# Substitutions in a nanobody against a Hymenobacter DUF1735 protein

The target is a DUF1735 domain-containing protein from Hymenobacter, possibly a single domain of it.

Target sequence: MTMFRTLKIGITTALAATAGLLTSCLQAPDYPTAPQINFKELKVDRYNFGIGYTPVDSVRLTIDFTDGDGDLGLSITGDQEAPYNPTKPDGTYNRTTHNYFITPYKRTNPNSPFEAVATSSTGEYNSRFPPLFSADAKPGPLKGTLTLTTPFFLGTPFRPGDEVRFEVTIMDRALNESNKITTSSYIVEKP

Starting nanobody, numbered sequentially like the target: QVKLEESGGGSVQTGGSLRLTCAASGRTLGPYAVGWFRQAPGKEREFVSGISWDGSYTGYADSVKGRFTISRDNAKNTVDLQMNSLKPEDTAIYYCAARPFGPLSAYEPFYQYWGQGTQVTVSS

Computed backbone of the complex, before any changes:
């Protein structure tokens, strides 16, 4: 205890530990303000609903995400005011009403390029995912997974033998759109 | 094509209960997300409640949360809306609608198939 109040070096070591704590605090995730996504898993399950009913492929798509602002999700029943209003003033589809964007692609043989599937309406496969944390969660960097399941009737838009994959983006509440990812593919099974 | 028909509407007093049923024919509702919408006189049609195709997600408008319960029965090919503690502001024509592709949505234009509607009237 003596003259080594250079244990002020121990206090300095505590300051270095404090600097280590500051470094630990500075090691909080530094995610971009736009969300970032990575493909994780595509799982397809065939469902039959009985004789006379068309089978359904349930496509379960899982992504990993990060977001620096922590502002992911739109209320299914709320969030109807601008900029999340369903339609623009001219009555046309407003893309920012949704936060999950999926584009199906298919090819009929492995030597053909994948081509986007024609849609019957603009944004047909777009959707909302809800806020990913409870209302009690504090704002801040988000990291996690998002799984969305979409049913497709066998035969429309995909027929047996088609190879199918998806391109995906998400959008935060500030309207920052993520990078685009491409899923693995699957072959549509015969009935 | 799926054909939807609502039933169970009618008149009740404030605090009463009604159970609406959406029955489907022509196709199973099994792969469909199903939504209930309502339109009061002079107002735009609004989302009330919905249920995902596999039943794993249910959604409710804030005005009905805690009073209404949606359920589906794929064996009967029906979706029900149990409406409890009814208020005069619940008076509307109630429509069921089915979305054949994609998850549950409150975005009305994604619903391809619609019933004709059933009147619900809640008196003071």
């Amino acid at each position: 205890m003596t003259m080594f109040r250079t244990l002020k070096i121990g206090i300095t070591t505590a300051l270095a530990a404090t600097a280590g704590l500051l470094t630990s605090c500075l090691q909080a995730p530094d995610y971009p303000t736009a969300p970032q996504i990575n493909f994780k898993e595509l799982k397809v399950d065939r469902y039959n609903f009985g004789i006379g009913y068309t089978p359904v492929d349930s496509v379960r798509l899982t992504i990993d995400f990060t977001d620096g602002d922590g502002d992911l999700g739109l209320s299914i029943t709320g969030d109807q005011e601008a900029p999340y209003n369903p339609t623009k003033p001219d009555g046309t589809y407003n893309r920012t009403t949704h936060n999950y964007f999926i584009t199906p692609y298919k090819r009929t043989n492995p030597n053909s390029p994948f081509e986007a599937v024609a849609t019957s309406s603009t944004g047909e496969y777009n959707s909302r995912f809800p806020p990913l944390f409870s209302a009690d969660a504090k704002p801040g960097p988000l990291k996690g997974t998002l799984t969305l399941t979409t049913p497709f009737f066998l035969g429309t838009p995909f027929r047996p033998g088609d190879e199918v994959r998806f391109e995906v983006t998400i959008m935060d509440r500030a309207l920052n759109e993520s990078n685009k990812i491409t899923t693995s593919s699957y072959i549509v099974e015969k009935p | 094509q799926v054909k939807l028909e609502e039933s169970g509407g009618g008149s009740v007093q404030t605090g009463g209960s009604l159970r609406l049923t959406c029955a489907a024919s022509g196709r199973t509702l099994g792969p469909y997300a199903v939504g209930w919408f309502r339109q009061a006189p002079g107002k735009e049609r609004e989302f009330v409640s919905g249920i995902s195709w596999d039943g794993s997600y249910t959604g409710y408008a804030d005005s009905v949360k805690g009073r209404f319960t949606i359920s589906r029965d794929n064996a009967k090919n029906t979706v029900d809306l149990q409406m409890n503690s009814l208020k005069p502001e619940d008076t509307a024509i109630y429509y069921c609608a089915a979305r054949p592709f994609g998850p549950l949505s409150a975005y009305e234009p994604f619903y391809q198939y619609w019933g004709q509607g059933t009147q619900v009237t809640v008196s003071s």

Every structure and outcome described here comes from computational prediction, not from measurement.

## Design 1: tryptophan 53 to phenylalanine

Changing the nanobody's tryptophan 53 to phenylalanine gives a design that underperforms the starting sequence in silico. Trp53, in CDR2, lies against the target's Tyr47, Ser58, Thr149 and Pro151. With phenylalanine, the complex cannot be modelled reliably. The smaller ring may be unable to span these strand residues as the indole does. The starting sequence remains the incumbent, the best design so far.

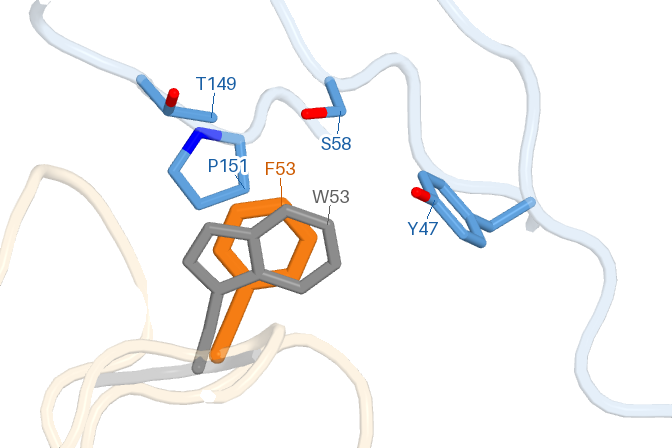
Tryptophan 53 to phenylalanine near target Tyr47, Ser58, Thr149 and Pro151, with the old side chain gray, the new one orange and target residues blue. Here and below, any dashes link polar atoms that lie close in one sampled model; a bond that most other predictions lack is treated as absent in the text.

## Design 2: tyrosine 107 to leucine

With tyrosine 107 changed to leucine in CDR3, the nanobody underperforms in silico. The tyrosine rests against target Pro86, Tyr93 and His98, whereas the leucine variant has no dependable placement. All three partners have rings, and a branched aliphatic side chain probably fits them less well than a flat aromatic face. Tyrosine stays.

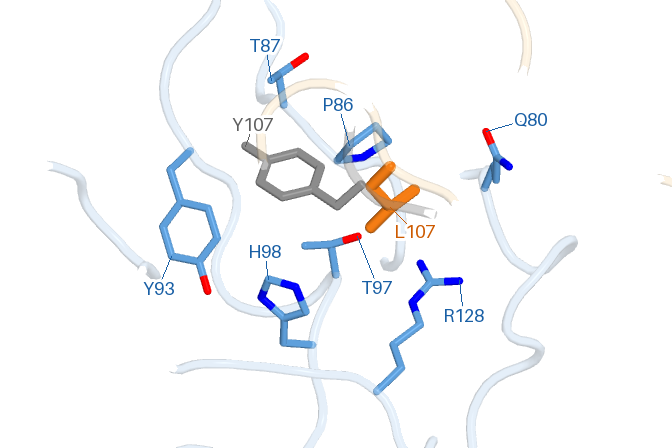
Tyrosine 107 to leucine, with target residues including Pro86, Tyr93 and His98.

## Design 3: glycine 59 to threonine

The substitution of glycine 59 to threonine, in CDR2, leaves the design about level with the incumbent in silico. Glycine only grazes target Thr77, while threonine settles against both Ile76 and Thr77. There is evidently room for a small side chain, but the added contact brings no predicted advantage, and the substitution is not kept.

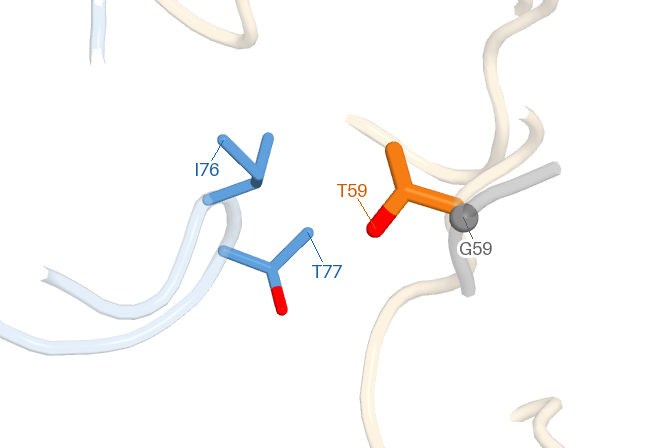
Glycine 59 to threonine beside target Ile76 and Thr77.

## Design 4: glycine 30 to proline

Changing glycine 30 to proline makes the design underperform in silico by a wide margin. This CDR1 glycine has only a faint contact with target Phe49, so lost packing hardly explains why the prediction becomes unreliable. Proline restricts the backbone and would sit directly before the nanobody's Pro31, perhaps forcing the loop out of shape. Glycine is retained.

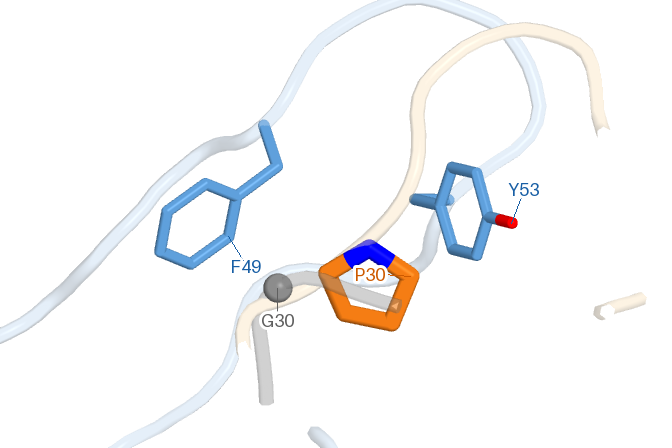
Glycine 30 to proline near target Phe49 and Tyr53.

## Design 5: tryptophan 53 to tyrosine

The tryptophan 53 to tyrosine variant underperforms the incumbent in silico. As with phenylalanine, no credible arrangement replaces the one in which CDR2 meets target Tyr47, Ser58, Thr149 and Pro151. A hydroxyl apparently cannot make up for the size and shape of the indole, and the incumbent stands.

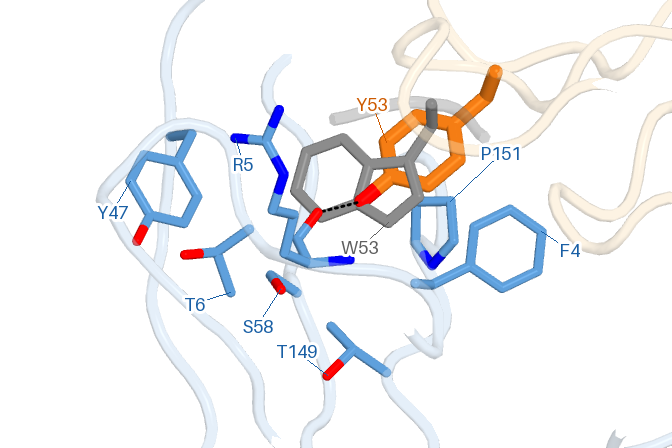
Tryptophan 53 to tyrosine, with target residues including Tyr47, Ser58, Thr149 and Pro151.

## Design 6: tyrosine 107 to arginine

When tyrosine 107 changes to arginine, the design underperforms in silico. The CDR3 contacts with target Pro86, Tyr93 and His98 give way to an uncertain model. Arginine has a planar tip but is flexible and charged. Taken with the leucine result, this suggests that the site prefers an aromatic ring, and the substitution is dropped.

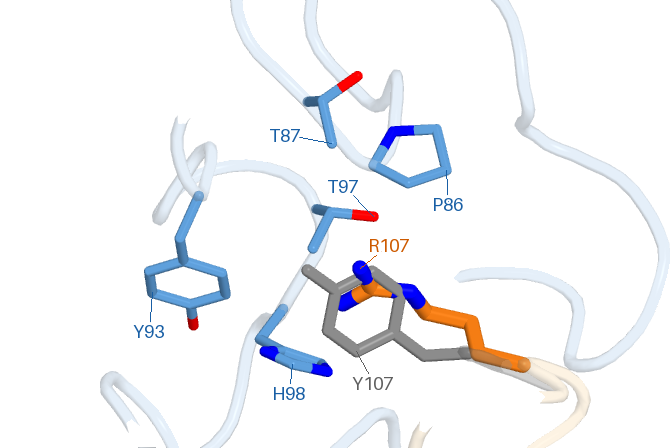
Tyrosine 107 to arginine near target Pro86, Thr87, Tyr93, Thr97 and His98.

## Design 7: phenylalanine 101 to glycine

Changing phenylalanine 101 to glycine, in CDR3, yields a design that outperforms the incumbent in silico. The phenylalanine skims target Glu124, Tyr125, Pro151, Phe152, Phe153 and Thr156 without engaging any closely. Glycine is also only lightly in contact, with Glu124, Tyr125, Thr150 and Pro151, but the nanobody shifts on the target.

In the new position, nanobody Thr28 reaches target Phe153, Asn74 meets target Phe49, and Tyr107 forms a hydrogen bond with target Thr87. In exchange, nanobody Pro31 leaves Phe49, Tyr107 leaves Tyr93, and the backbone of Tyr60 loses its hydrogen bond to Thr77. Removing a bulky, poorly used ring may let the loops seat more comfortably. This design becomes the incumbent, and Gly101 is carried forward.

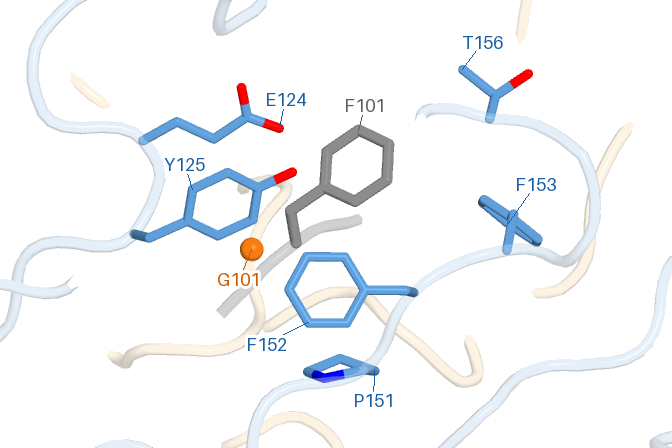
Phenylalanine 101 to glycine near target Glu124, Tyr125, Pro151, Phe152, Phe153 and Thr156.

## Design 8: leucine 104 to valine

The leucine 104 to valine substitution underperforms the new incumbent in silico. Leucine, in CDR3, makes a hydrophobic contact with target Ile76 that the shorter valine scarcely maintains. The nanobody moves, bringing its Tyr107 against target Tyr93 and its Phe110 against Gly123. Meanwhile, in CDR1, Arg27 and Thr28 part from target Phe153, and Pro31 from Pro151. Leucine's reach seems to help position the whole interface, and it is kept.

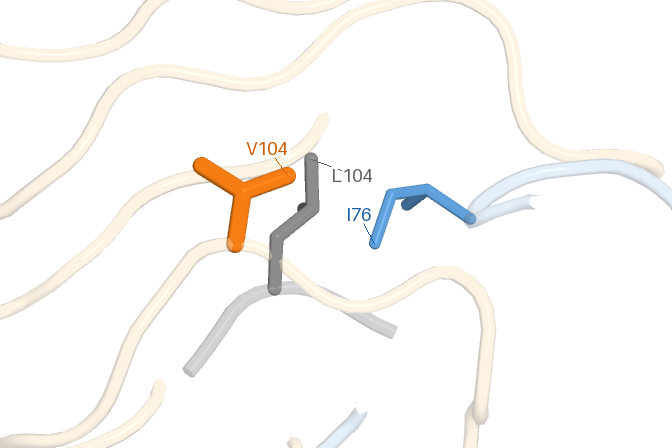
Leucine 104 to valine beside target Ile76.

## Design 9: glycine 102 to serine

With glycine 102 changed to serine, the design underperforms in silico. This CDR3 glycine brushes target Pro151, and serine brushes both Thr150 and Pro151 as the nanobody shifts. Such light contacts do not explain the result, although the loop may need glycine's backbone freedom. The incumbent is unchanged.

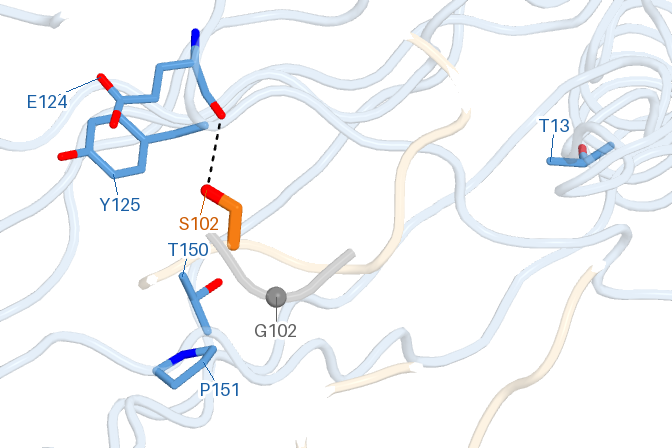
Glycine 102 to serine, with target residues including Tyr125, Thr150 and Pro151.

## Design 10: proline 31 to isoleucine

Changing proline 31 to isoleucine causes the design to underperform heavily in silico. The CDR1 proline nestles against target Val56, Pro151 and Phe153, but the isoleucine variant cannot be placed with confidence. Hydrophobicity alone is apparently not enough for this nonpolar patch. Proline, which stays, probably supplies both a compact shape and a fixed backbone bend.

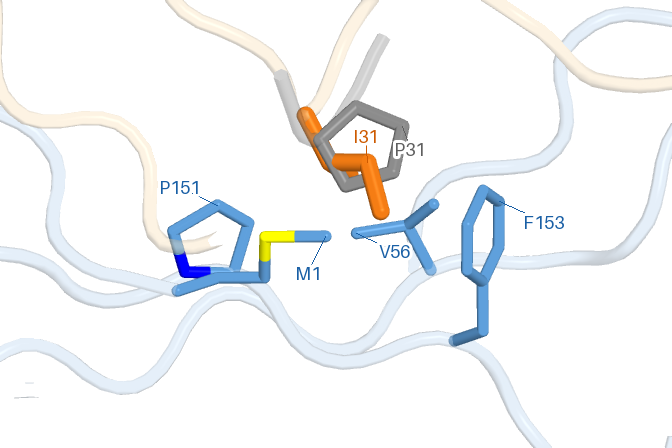
Proline 31 to isoleucine, with target residues including Val56, Pro151 and Phe153.

## Design 11: tryptophan 53 to tyrosine with Gly101

Repeated on the Gly101 incumbent, tryptophan 53 to tyrosine underperforms in silico, this time severely. Here Trp53 lies against target Ser58, Thr149 and Pro151, and forms hydrogen bonds with both the backbone and side chain of Thr149. Tyrosine again gives no trustworthy model. The larger penalty may reflect the polar contacts now at stake as well as the packing. Tryptophan remains.

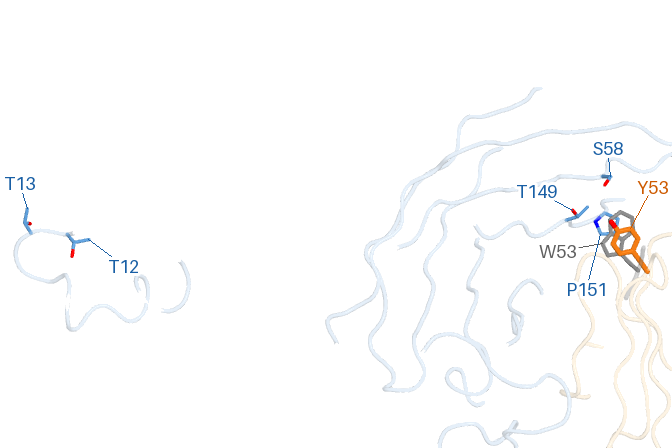
Tryptophan 53 to tyrosine, with target residues including Ser58, Thr149 and Pro151.

## Design 12: proline 103 to histidine

The design with proline 103 changed to histidine outperforms the incumbent in silico. In the incumbent, this CDR3 proline rests against target Ser127. Histidine keeps that contact, extends to Leu148 and Thr150, and forms a hydrogen bond with Thr150. An imidazole offers both a flat face and polar nitrogens, which plausibly suits this mixture of aliphatic and hydroxyl side chains. His103 joins Gly101 in the new incumbent.

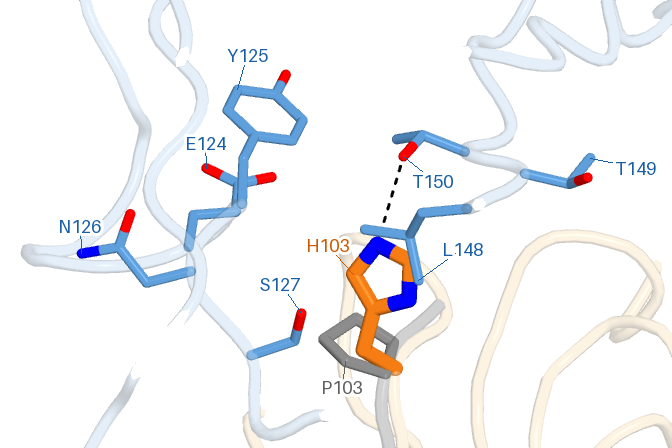
Proline 103 to histidine, with target residues including Ser127, Leu148 and Thr150.

## Design 13: tyrosine 107 to phenylalanine

Changing tyrosine 107 to phenylalanine produces a design that outperforms the incumbent in silico by a large margin. The tyrosine contacts target Pro86 and Thr87 and forms a hydrogen bond with the latter. Phenylalanine gives up that bond and lies against Gln80, Pro86 and Arg128. Elsewhere, nanobody Tyr57 gains contact with target Ile76, and Pro109 with Thr87.

Unlike leucine and arginine, phenylalanine preserves the aromatic ring. Losing the hydroxyl may free that ring to find a better seat, so a hydrogen bond is not always worth preserving. The incumbent now carries Gly101, His103 and Phe107.

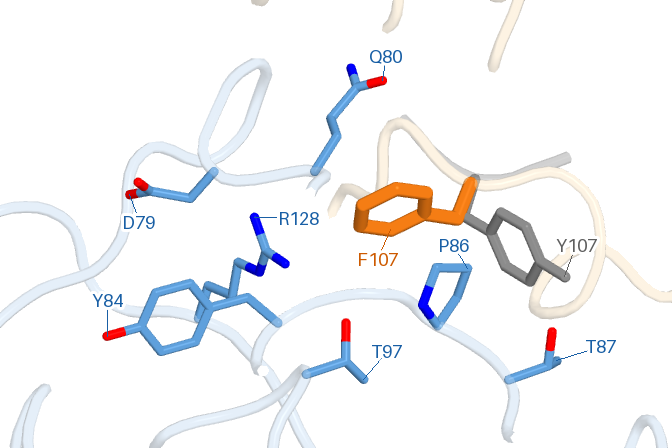
Tyrosine 107 to phenylalanine, with target residues including Gln80, Pro86, Thr87 and Arg128.

## Design 14: arginine 99 to threonine

The arginine 99 to threonine variant underperforms sharply in silico. From CDR3, arginine forms hydrogen bonds with the backbone of target Gly123 and Asn126. Threonine makes no lasting contact, and the neighboring nanobody Pro100 loses touch with target Glu124. A long side chain with several donors suits the carbonyls of this loop, which threonine is probably too short to reach. Arginine is kept.

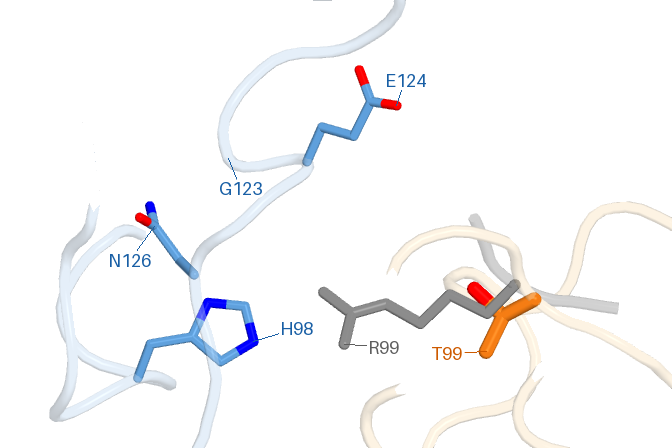
Arginine 99 to threonine near target His98, Gly123, Glu124 and Asn126.

## Design 15: arginine 27 to tryptophan

With arginine 27 changed to tryptophan, the design greatly underperforms the incumbent in silico. The CDR1 arginine lies against target Phe153, while tryptophan abandons that partner and only grazes target Tyr53. Nanobody Pro31 regains contact with target Phe49, without rescuing the design. A flexible cationic side chain may fit against the Phe153 ring where a rigid indole cannot. The substitution is discarded.

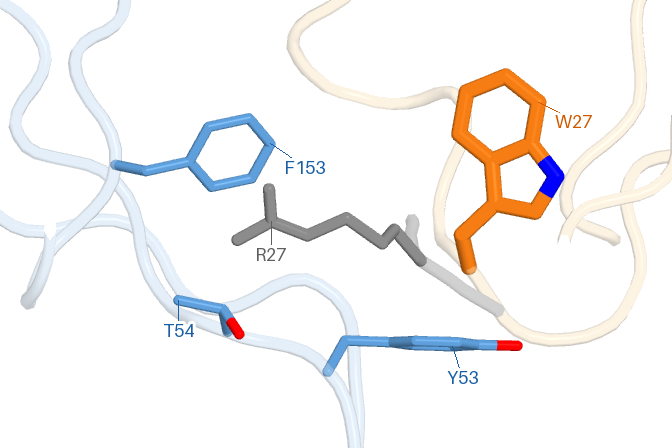
Arginine 27 to tryptophan near target Tyr53, Thr54 and Phe153.

## What the target asks of a binder

The best design overall is Design 13, which combines phenylalanine 101 to glycine, proline 103 to histidine and tyrosine 107 to phenylalanine. It far outperforms the starting nanobody in silico, and its interface is predicted with confidence.

Final sequence: QVKLEESGGGSVQTGGSLRLTCAASGRTLGPYAVGWFRQAPGKEREFVSGISWDGSYTGYADSVKGRFTISRDNAKNTVDLQMNSLKPEDTAIYYCAARPGGHLSAFEPFYQYWGQGTQVTVSS

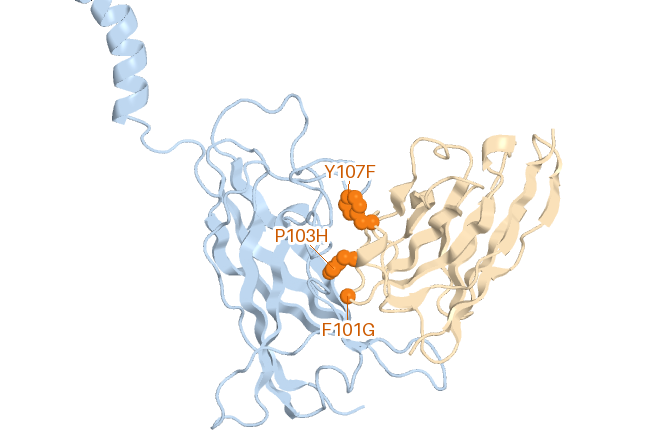
The final complex, with the target pale blue, the nanobody pale orange and the side chains that differ from the start as orange spheres.

In CDR1, the predictions favor Arg27 against target Phe153 and a compact Pro31 against Val56, Pro151 and Phe153, preceded by a flexible Gly30. In CDR2, they favor the large indole of Trp53, which covers target Ser58, Thr149 and Pro151 and forms a hydrogen bond with the Thr149 backbone.

In CDR3, they favor the long donor Arg99 for the backbone of target Gly123 and Asn126, followed by glycines at 101 and 102. Position 103 does well with a polar ring that can bond to target Thr150, and 104 with a hydrophobic side chain long enough to reach Ile76. Position 107 does best with an aromatic ring without a hydroxyl, among target Gln80, Pro86 and Arg128. Nanobody Phe110 also contacts target Pro86, Tyr93, Thr97 and His98, although its requirements are untested.

The predictions argue against smaller rings at 53, shorter side chains at 99 or 104, and leucine or arginine at 107. They also disfavor proline at 30 and added bulk at 27, 31, 101 or 102.